# Editing a nanobody against an Akkermansiaceae CUB domain-containing protein

How do you cover a surface where greasy side chains, exposed backbone and charged groups lie side by side? Burying hydrocarbon is generally favorable if the shapes match, but a polar group stripped of water needs a new partner. A nanobody faces that problem on the strands and loops of this target, a CUB domain-containing protein from an Akkermansiaceae bacterium.

Target sequence: MKKLIIAPLVFISMALSAQAQDPVKAGDDAYSMGVYYSARGFNMLPAIDGVDGRGAKVEFLIPVTAGIDYVFLAGRDEYVQDLDIYIYDESGALLIKDRRSSARAGTRFRASYTGSVKVILHIAQANGLGAWSVIVGRRGGGASVEVAKPGDPIPAKPETPAAGN

Starting nanobody: EVQLVESGGGLVQPGGSLRLSCVGSGRISYSMYTGWYRQAPGQEPEFLARILYFGDTNYADSVKGRFTISRDLAKSTVYLQMDYLKPEDTAVYYCNAKLLVGSKDAWGQGTQVTVSS

Computed backbone of the complex, before any changes:
């Protein structure tokens, strides 16, 4: 029985297949999509990064202004095989779903109201843990008027100093 | 978890200026908004100014034209420039942020501003 030879090869193979997430690759992947939109007048903000496995859903709350175009672009490393993007309005109604069978995810939309949207990044398929990177861009607007109010902020009341002067 | 620290408060004469700073231990670019509230003793907290994820600003009517919010994303810092200060501006000033991920609020500990002749 040649189990001794098989056992070392199996351990070597498992060690060689051990994952090392590549956040640089995920960022570069998102950026490569972003070049198209930047060339078309979108202002792209710095990336938001993370590491997750299959089935993870990452929630983002993004402020939007009526009549403005937005892009939400998600890049990945080689361990993330399928990314989906869902965008919901404030009532929880689905606005946009990007479920293409490509590993990259991206969607463009024009906001129909001023407020916020919930964006779900769903890691539909991954081999273990993988890196993802999100960039968000906007075209139009830019005036410092009261365009996007954060939701209904009733902040937690700050602690008032009892002996304050 | 994001921690916020205010600085720049102090005593100033009426008509004077102060610049408050809010430094975040996390990346301020990961916030839906970062802004300023104030509270005087025995009063409800008052919203002052807010800068949103994309850089848009909101101001309370009571401070429009006198207060200016700005940020430096590389330094993870939000500023409140306060001009033409009045005795009514005397309060503890708090920095607040709402995070993009998890939708949680973070608060600073506050900095005292006193406008007195």

None of these binders has been made or assayed, so every structure and outcome is a computed prediction. Numbering runs sequentially along each chain, without an antibody scheme. Each candidate edits the running best, initially the starting nanobody.

## Aspartate 56 to glutamate, threonine 57 to proline

With Glu56 and Pro57 in CDR2, the candidate scores below the starting design and is dropped. Binder Asp56 originally forms a salt bridge with target Arg138 and lies against target Val147, while binder Thr57 has no steady partner. The variant cannot be placed reliably. Glutamate may overshoot the arginine, or proline may distort the backbone.

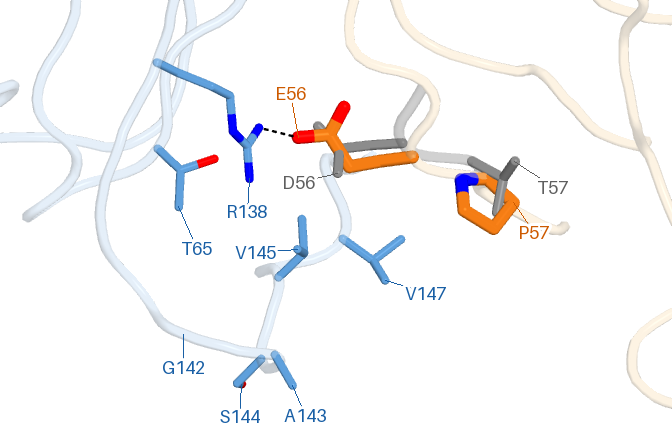
Aspartate 56 to glutamate and threonine 57 to proline near target Arg138 and Val147, with old side chains gray, new ones orange and target residues blue. Dashes in these pictures mark polar contacts in a single prediction; the text counts only contacts that most of the models share.

## Phenylalanine 54 to methionine

Met54 in CDR2 is predicted to be severely damaging. The binder's Phe54 nestles among target Leu45, Tyr70, Val136, Gly137 and Arg138, whereas the variant has no dependable pose. Methionine is also hydrophobic, but a flexible chain probably cannot fill the space as a flat ring does. Phe54 stays.

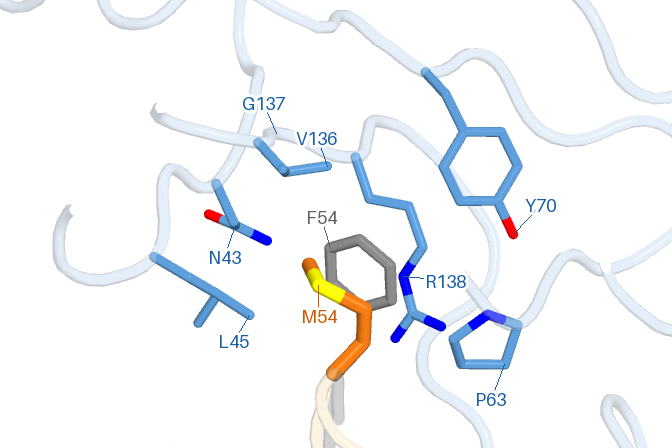
Phenylalanine 54 to methionine, overlaid on the earlier pose, among target Leu45, Tyr70 and Val136.

## Arginine 27 to serine, tyrosine 30 to glutamate

Ser27 and Glu30 in CDR1 leave predicted affinity about the same and are not kept. Binder Arg27 only grazes target Ala47 and Asp49, and serine has no lasting contact. Glu30 meets target Ile48 as tyrosine does, and binder Leu52 picks up target Val147. Apparently the Ile48 contact does not require a ring.

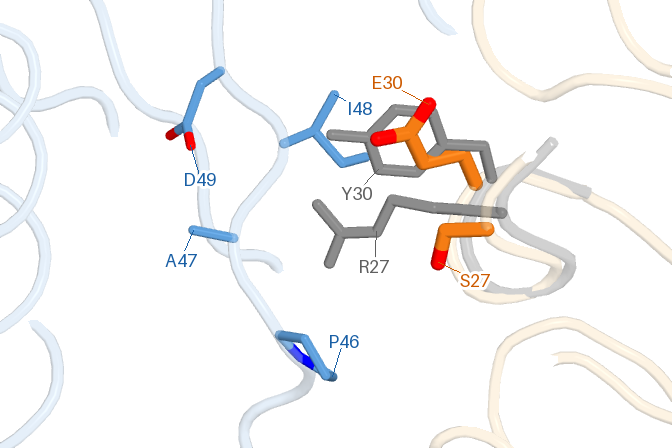
Arginine 27 to serine and tyrosine 30 to glutamate beside target Ala47, Ile48 and Asp49.

## Methionine 32 to alanine

With Ala32 in CDR1, the modelled interface improves, making this the running best. Methionine touches target Leu61, Pro63 and Pro150. Alanine keeps Leu61 and Pro63, while binder Leu52 loses target Ala148. Lost contacts do not explain a gain, though alanine may supply the useful packing without the cost of immobilizing a long side chain.

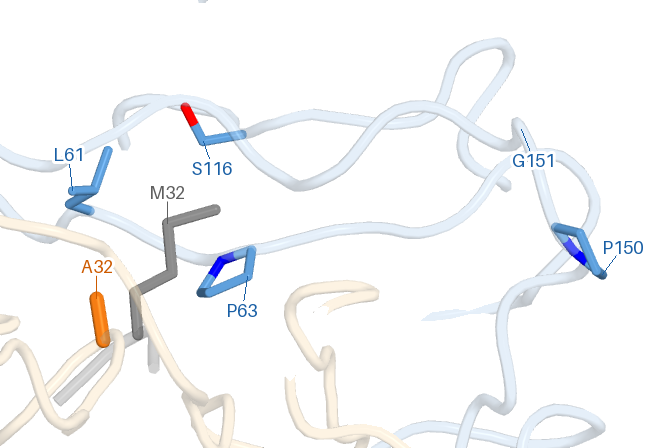
Methionine 32 to alanine near target Leu61, Pro63 and Pro150.

## Arginine 50 to phenylalanine, leucine 100 to phenylalanine

The candidate carrying Phe50 and Phe100 scores far below the running best and is discarded. In CDR2, Arg50 merely brushes target Pro155. In CDR3, Leu100 makes a backbone hydrogen bond with target Leu61 and rests on target Ile62. No convincing pose emerges afterward. A ring could crowd that backbone pairing, but either edit might be responsible.

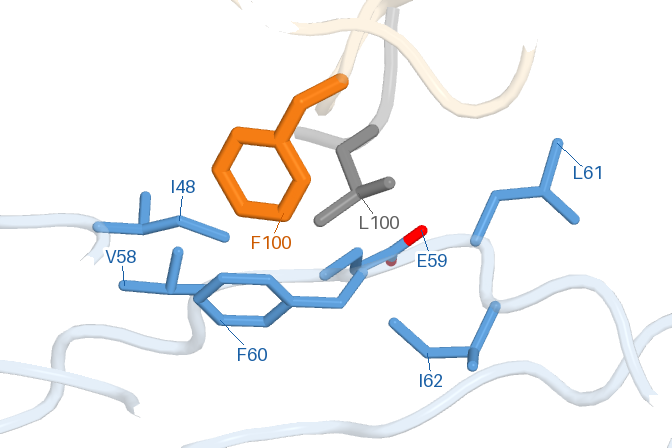
Leucine 100 to phenylalanine, superimposed on the earlier pose, near target Phe60, Leu61 and Ile62.

## Threonine 57 to serine

Ser57 is predicted to be tolerated, with no clear gain, so threonine stays. Binder Thr57 skims target Val145 and Glu146, while serine forms backbone hydrogen bonds with target Ser144 and Glu146. Binder Phe47, Asn58 and Trp107 also gain contacts, but binder Leu100 loses target Ile62. New hydrogen bonds may bring little when they replace bonds to water.

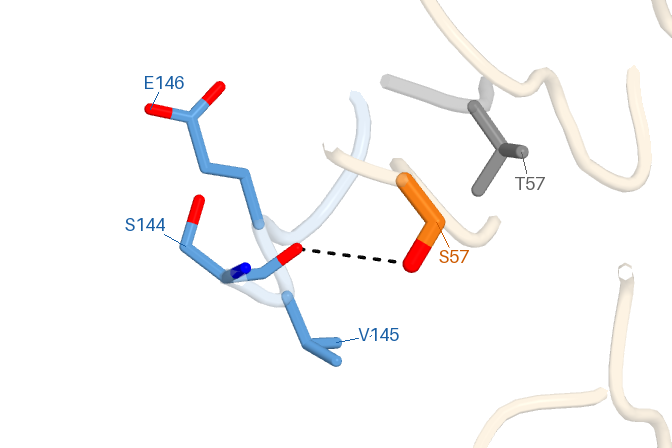
Threonine 57 to serine alongside target Ser144, Val145 and Glu146.

## Phenylalanine 54 to glutamine, valine 101 to tyrosine

Predicted affinity is much lower with Gln54 and Tyr101, and neither is retained. Binder Phe54 occupies the patch around target Tyr70 and Val136, and Val101 in CDR3 leans on target Phe60. The variant's placement is uncertain. A polar amide seems poorly suited to that largely hydrophobic patch, although the bulkier tyrosine may contribute.

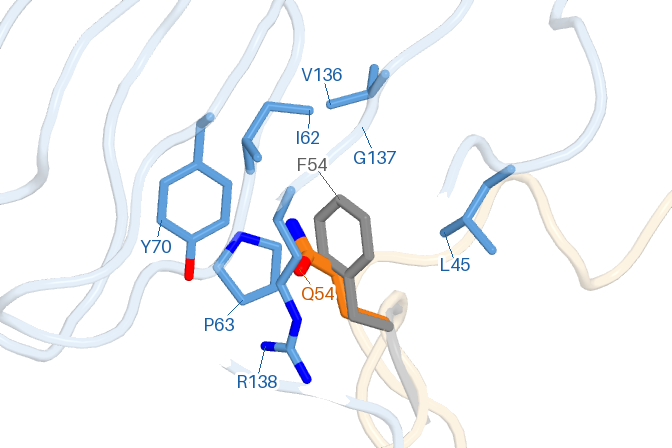
Phenylalanine 54 to glutamine, laid over the earlier pose, among target Leu45, Tyr70 and Val136.

## Phenylalanine 54 to methionine, alongside Ala32

When Met54 is tried with Ala32 present, the modelled interface deteriorates sharply, and the running best stands. The ring's contacts, including target Leu45, Tyr70 and Val136, again give way to an unresolved pose. The repeat suggests that shape matters here as well as hydrophobicity.

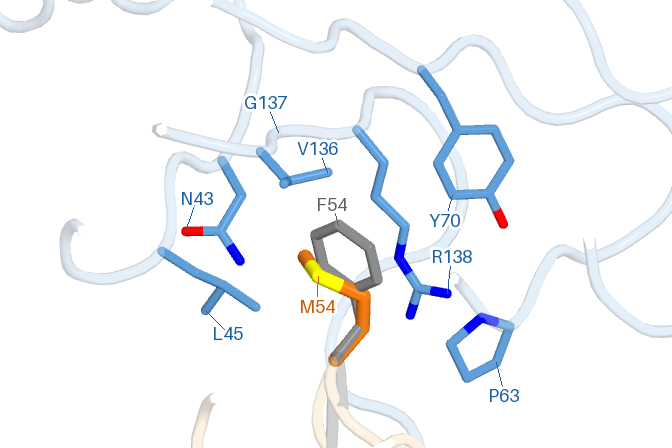
Phenylalanine 54 to methionine, placed on the earlier pose, near target Tyr70, Val136 and Arg138.

## Glycine 55 to valine

Val55 in CDR2 scores far below the running best, so glycine remains. Binder Gly55 hardly reaches target Ser144, and the variant has no trustworthy pose, so contacts explain little. Glycine may let this loop adopt backbone angles that a branched residue resists.

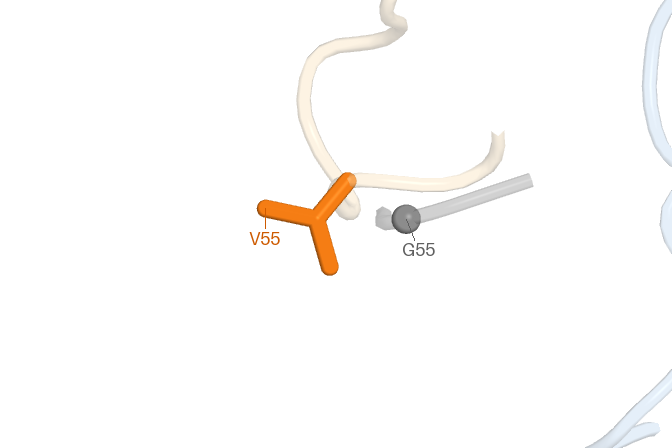
Glycine 55 to valine, with no target residue close enough to draw.

## Aspartate 56 to tyrosine, aspartate 105 to glutamate

Together, Tyr56 and Glu105 are predicted to be highly damaging and are dropped. Binder Asp56 pairs with target Arg138, whereas Asp105 in CDR3 has no stable target contact. The new contacts cannot be assigned, but losing the salt bridge is the likelier cause.

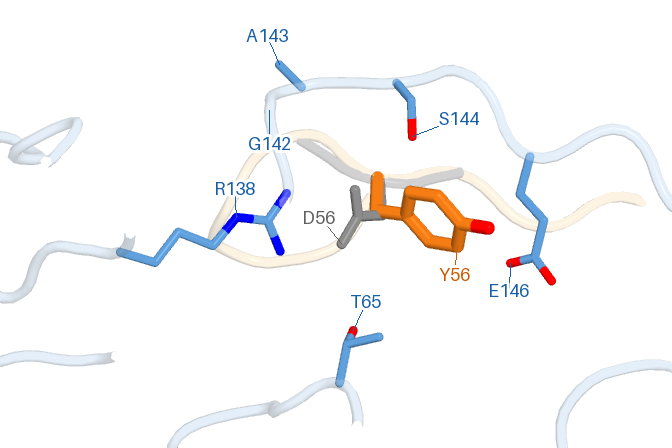
Aspartate 56 to tyrosine, overlaid on the earlier pose, near target Thr65 and Arg138.

## Aspartate 56 to tyrosine

With Tyr56 alone, predicted affinity is again much lower, so this edit is sufficient for a large loss. No reliable pose is found. A bulky neutral ring cannot reproduce the charge pairing with target Arg138, which plausibly explains the result. Asp56 is kept.

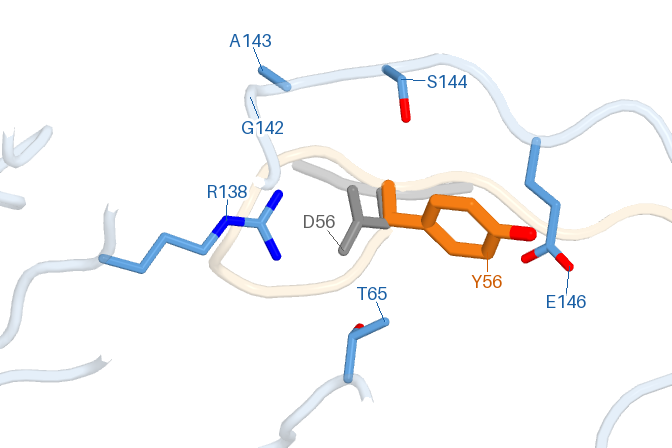
Aspartate 56 to tyrosine, set on the earlier pose, beside target Arg138, Ser144 and Glu146.

## Tyrosine 30 to phenylalanine, glycine 102 to arginine

Phe30 and Arg102 are predicted to be advantageous together, and both enter the running best. Binder position 30 sheds its hydroxyl and still touches target Ile48. In CDR3, Arg102 preserves glycine's backbone hydrogen bond with target Glu59 and adds a salt bridge to target Asp52. Binder Asp56 also gains a hydrogen bond to the backbone of target Val145. The new charge pair is an appealing explanation, but neither edit is tested alone.

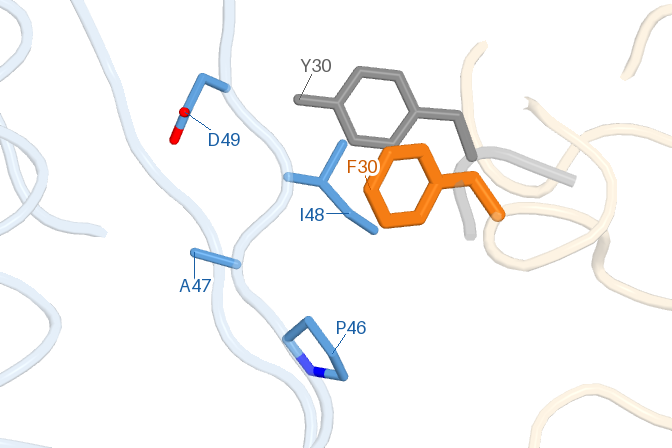
Tyrosine 30 to phenylalanine beside target Pro46, Ala47 and Ile48.

## Phenylalanine 30 to tyrosine, phenylalanine 54 to leucine

Restoring Tyr30 while introducing Leu54 puts the candidate far below the running best, which is retained. Binder Phe30 contacts target Ile48 and binder Phe54 fills the patch around target Tyr70, but neither replacement can be located with confidence. Since earlier designs accommodate Tyr30, suspicion falls on leucine, another nonaromatic substitute at 54.

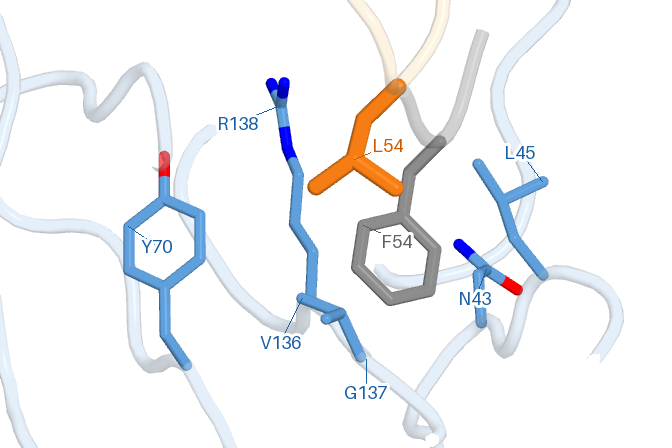
Phenylalanine 54 to leucine among target Leu45, Tyr70 and Val136.

## Leucine 52 to phenylalanine, leucine 100 to phenylalanine

The modelled interface deteriorates greatly with Phe52 and Phe100, so both leucines stay. Leu52 in CDR2 sits against target Pro63. Binder Leu100 touches target Ile48 and Ile62 while bonding to the backbone of target Leu61. The variant finds no settled pose. Both candidates containing Phe100 fare badly, hinting at crowding, though each carries another edit.

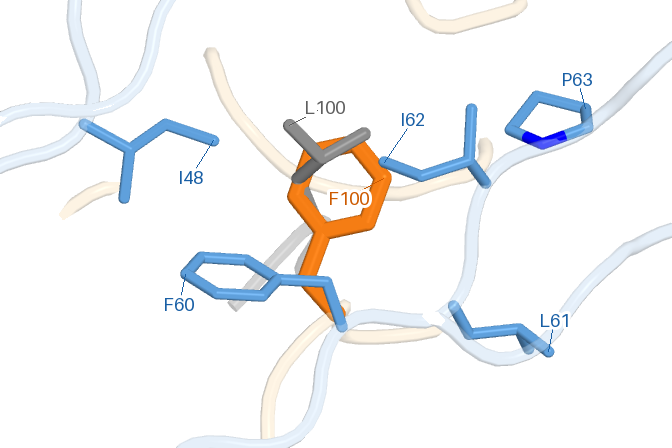
Leucine 100 to phenylalanine near target Ile48, Leu61 and Ile62.

## Leucine 100 to valine

Predicted affinity is higher with Val100, which is carried forward. It retains the backbone bond to target Leu61 and the contact with target Ile48, while trading target Ile62 for Phe60. Binder Tyr53 now reaches target Ile62, and binder Val101 reaches target Ile48. The shorter side chain may let its neighbors settle closer, apparently outweighing the hydrogen bonds that binder Thr57 and Asn58 lose to the target backbone at Val145 and Val147.

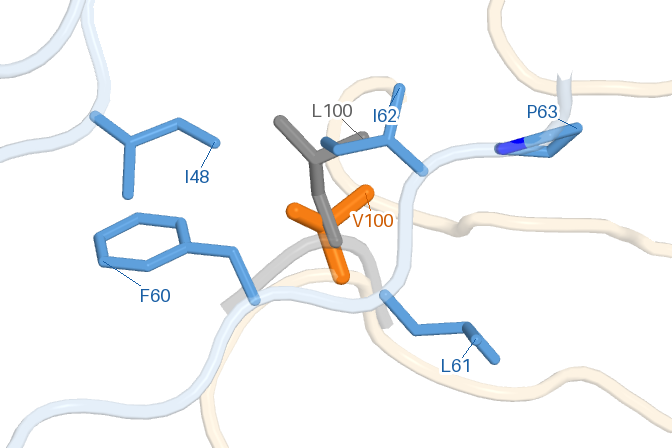
Leucine 100 to valine beside target Ile48, Phe60 and Ile62.

## Valine 100 to threonine

Thr100 is predicted to be strongly damaging and is not adopted. Valine lies against target Ile48 and Phe60, while the threonine variant cannot be positioned securely. The side chains are nearly the same shape, with a hydroxyl replacing a methyl, so the likely penalty is burying a polar group among hydrophobic neighbors.

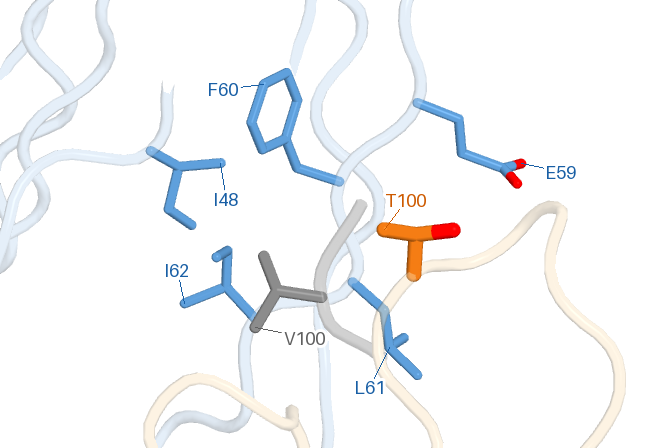
Valine 100 to threonine, superimposed on the earlier pose, near target Ile48 and Phe60.

## Asparagine 58 to glutamate, valine 101 to leucine

With Glu58 and Leu101, the candidate scores above the running best and replaces it. Asn58 in CDR2 has no consistent partner, and glutamate only brushes target Val147, Lys149 and Pro150. Leu101 keeps valine's contacts with target Ile48 and Phe60 and extends to target Trp132. The pose also shifts, bringing binder Tyr33 against target Leu61 and Pro63. Broader hydrophobic packing could explain the gain, but the credit belongs to the pair.

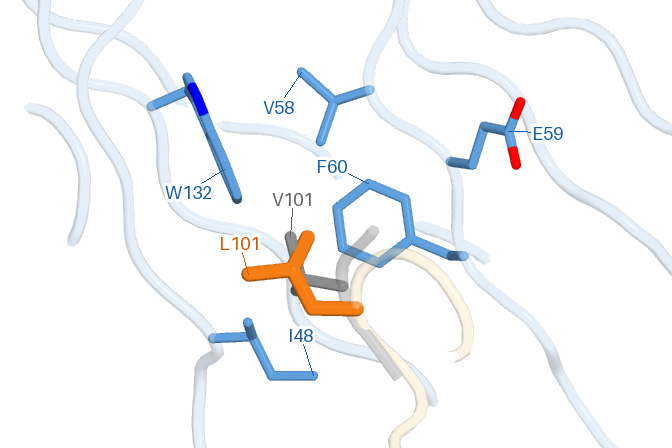
Valine 101 to leucine near target Ile48, Phe60 and Trp132.

## Alanine 32 to methionine

Returning to Met32 lowers predicted affinity, so alanine stays. Either residue touches target Leu61 and Pro63. With methionine, however, binder Tyr33 loses those same partners and binder Lys98 loses target Leu61. The longer chain seems to keep its neighbors off the surface.

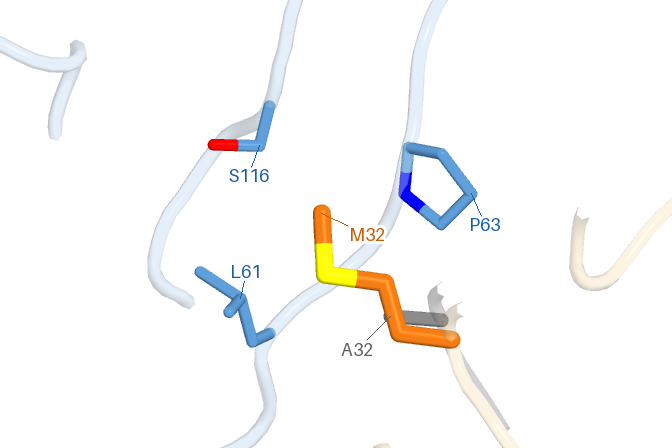
Alanine 32 to methionine beside target Leu61, Pro63 and Ser116.

## The resulting design and what this target wants

The overall best combines tyrosine 30 to phenylalanine, methionine 32 to alanine, asparagine 58 to glutamate, leucine 100 to valine, valine 101 to leucine and glycine 102 to arginine. It scores far above the start, and its interface is predicted with confidence.

Final nanobody: EVQLVESGGGLVQPGGSLRLSCVGSGRISFSAYTGWYRQAPGQEPEFLARILYFGDTEYADSVKGRFTISRDLAKSTVYLQMDYLKPEDTAVYYCNAKLVLRSKDAWGQGTQVTVSS

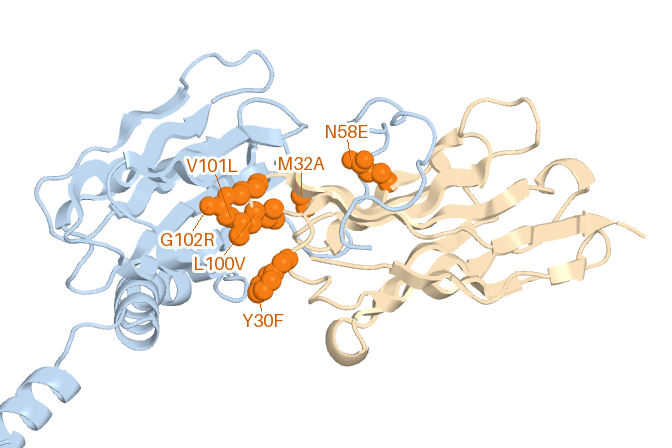
The whole final complex, with the target pale blue, the binder pale orange and side chains that differ from the start as orange spheres.

In CDR2, the predictions favor an aromatic Phe54 against target Leu45, Tyr70 and Val136, followed by glycine at 55 and a short acidic Asp56 facing target Arg138. In CDR1, they favor a small residue at 32 that leaves its neighbors room around target Leu61 and Pro63.

In CDR3, they favor a compact, nonpolar Val100 against target Ile48 and Phe60, with the loop's backbone bonded to target Glu59 and Leu61. Binder Leu101 reaching target Trp132 and binder Arg102 pairing with target Asp52 also look useful, although each arrives with another edit. The binder's framework residues Tyr37, Pro45, Tyr94 and Trp107 cover the target stretch from Ile154 to Pro158, but their preferences are untested.

The predictions argue against methionine at binder position 54, and probably leucine or glutamine too. They also disfavor valine at 55, tyrosine at 56, methionine at 32 and a hydroxyl at 100, where a large ring is suspect as well. Close hydrophobic fit and well-placed charges appear to matter more than extra hydrogen bonds to the target loop around Val145.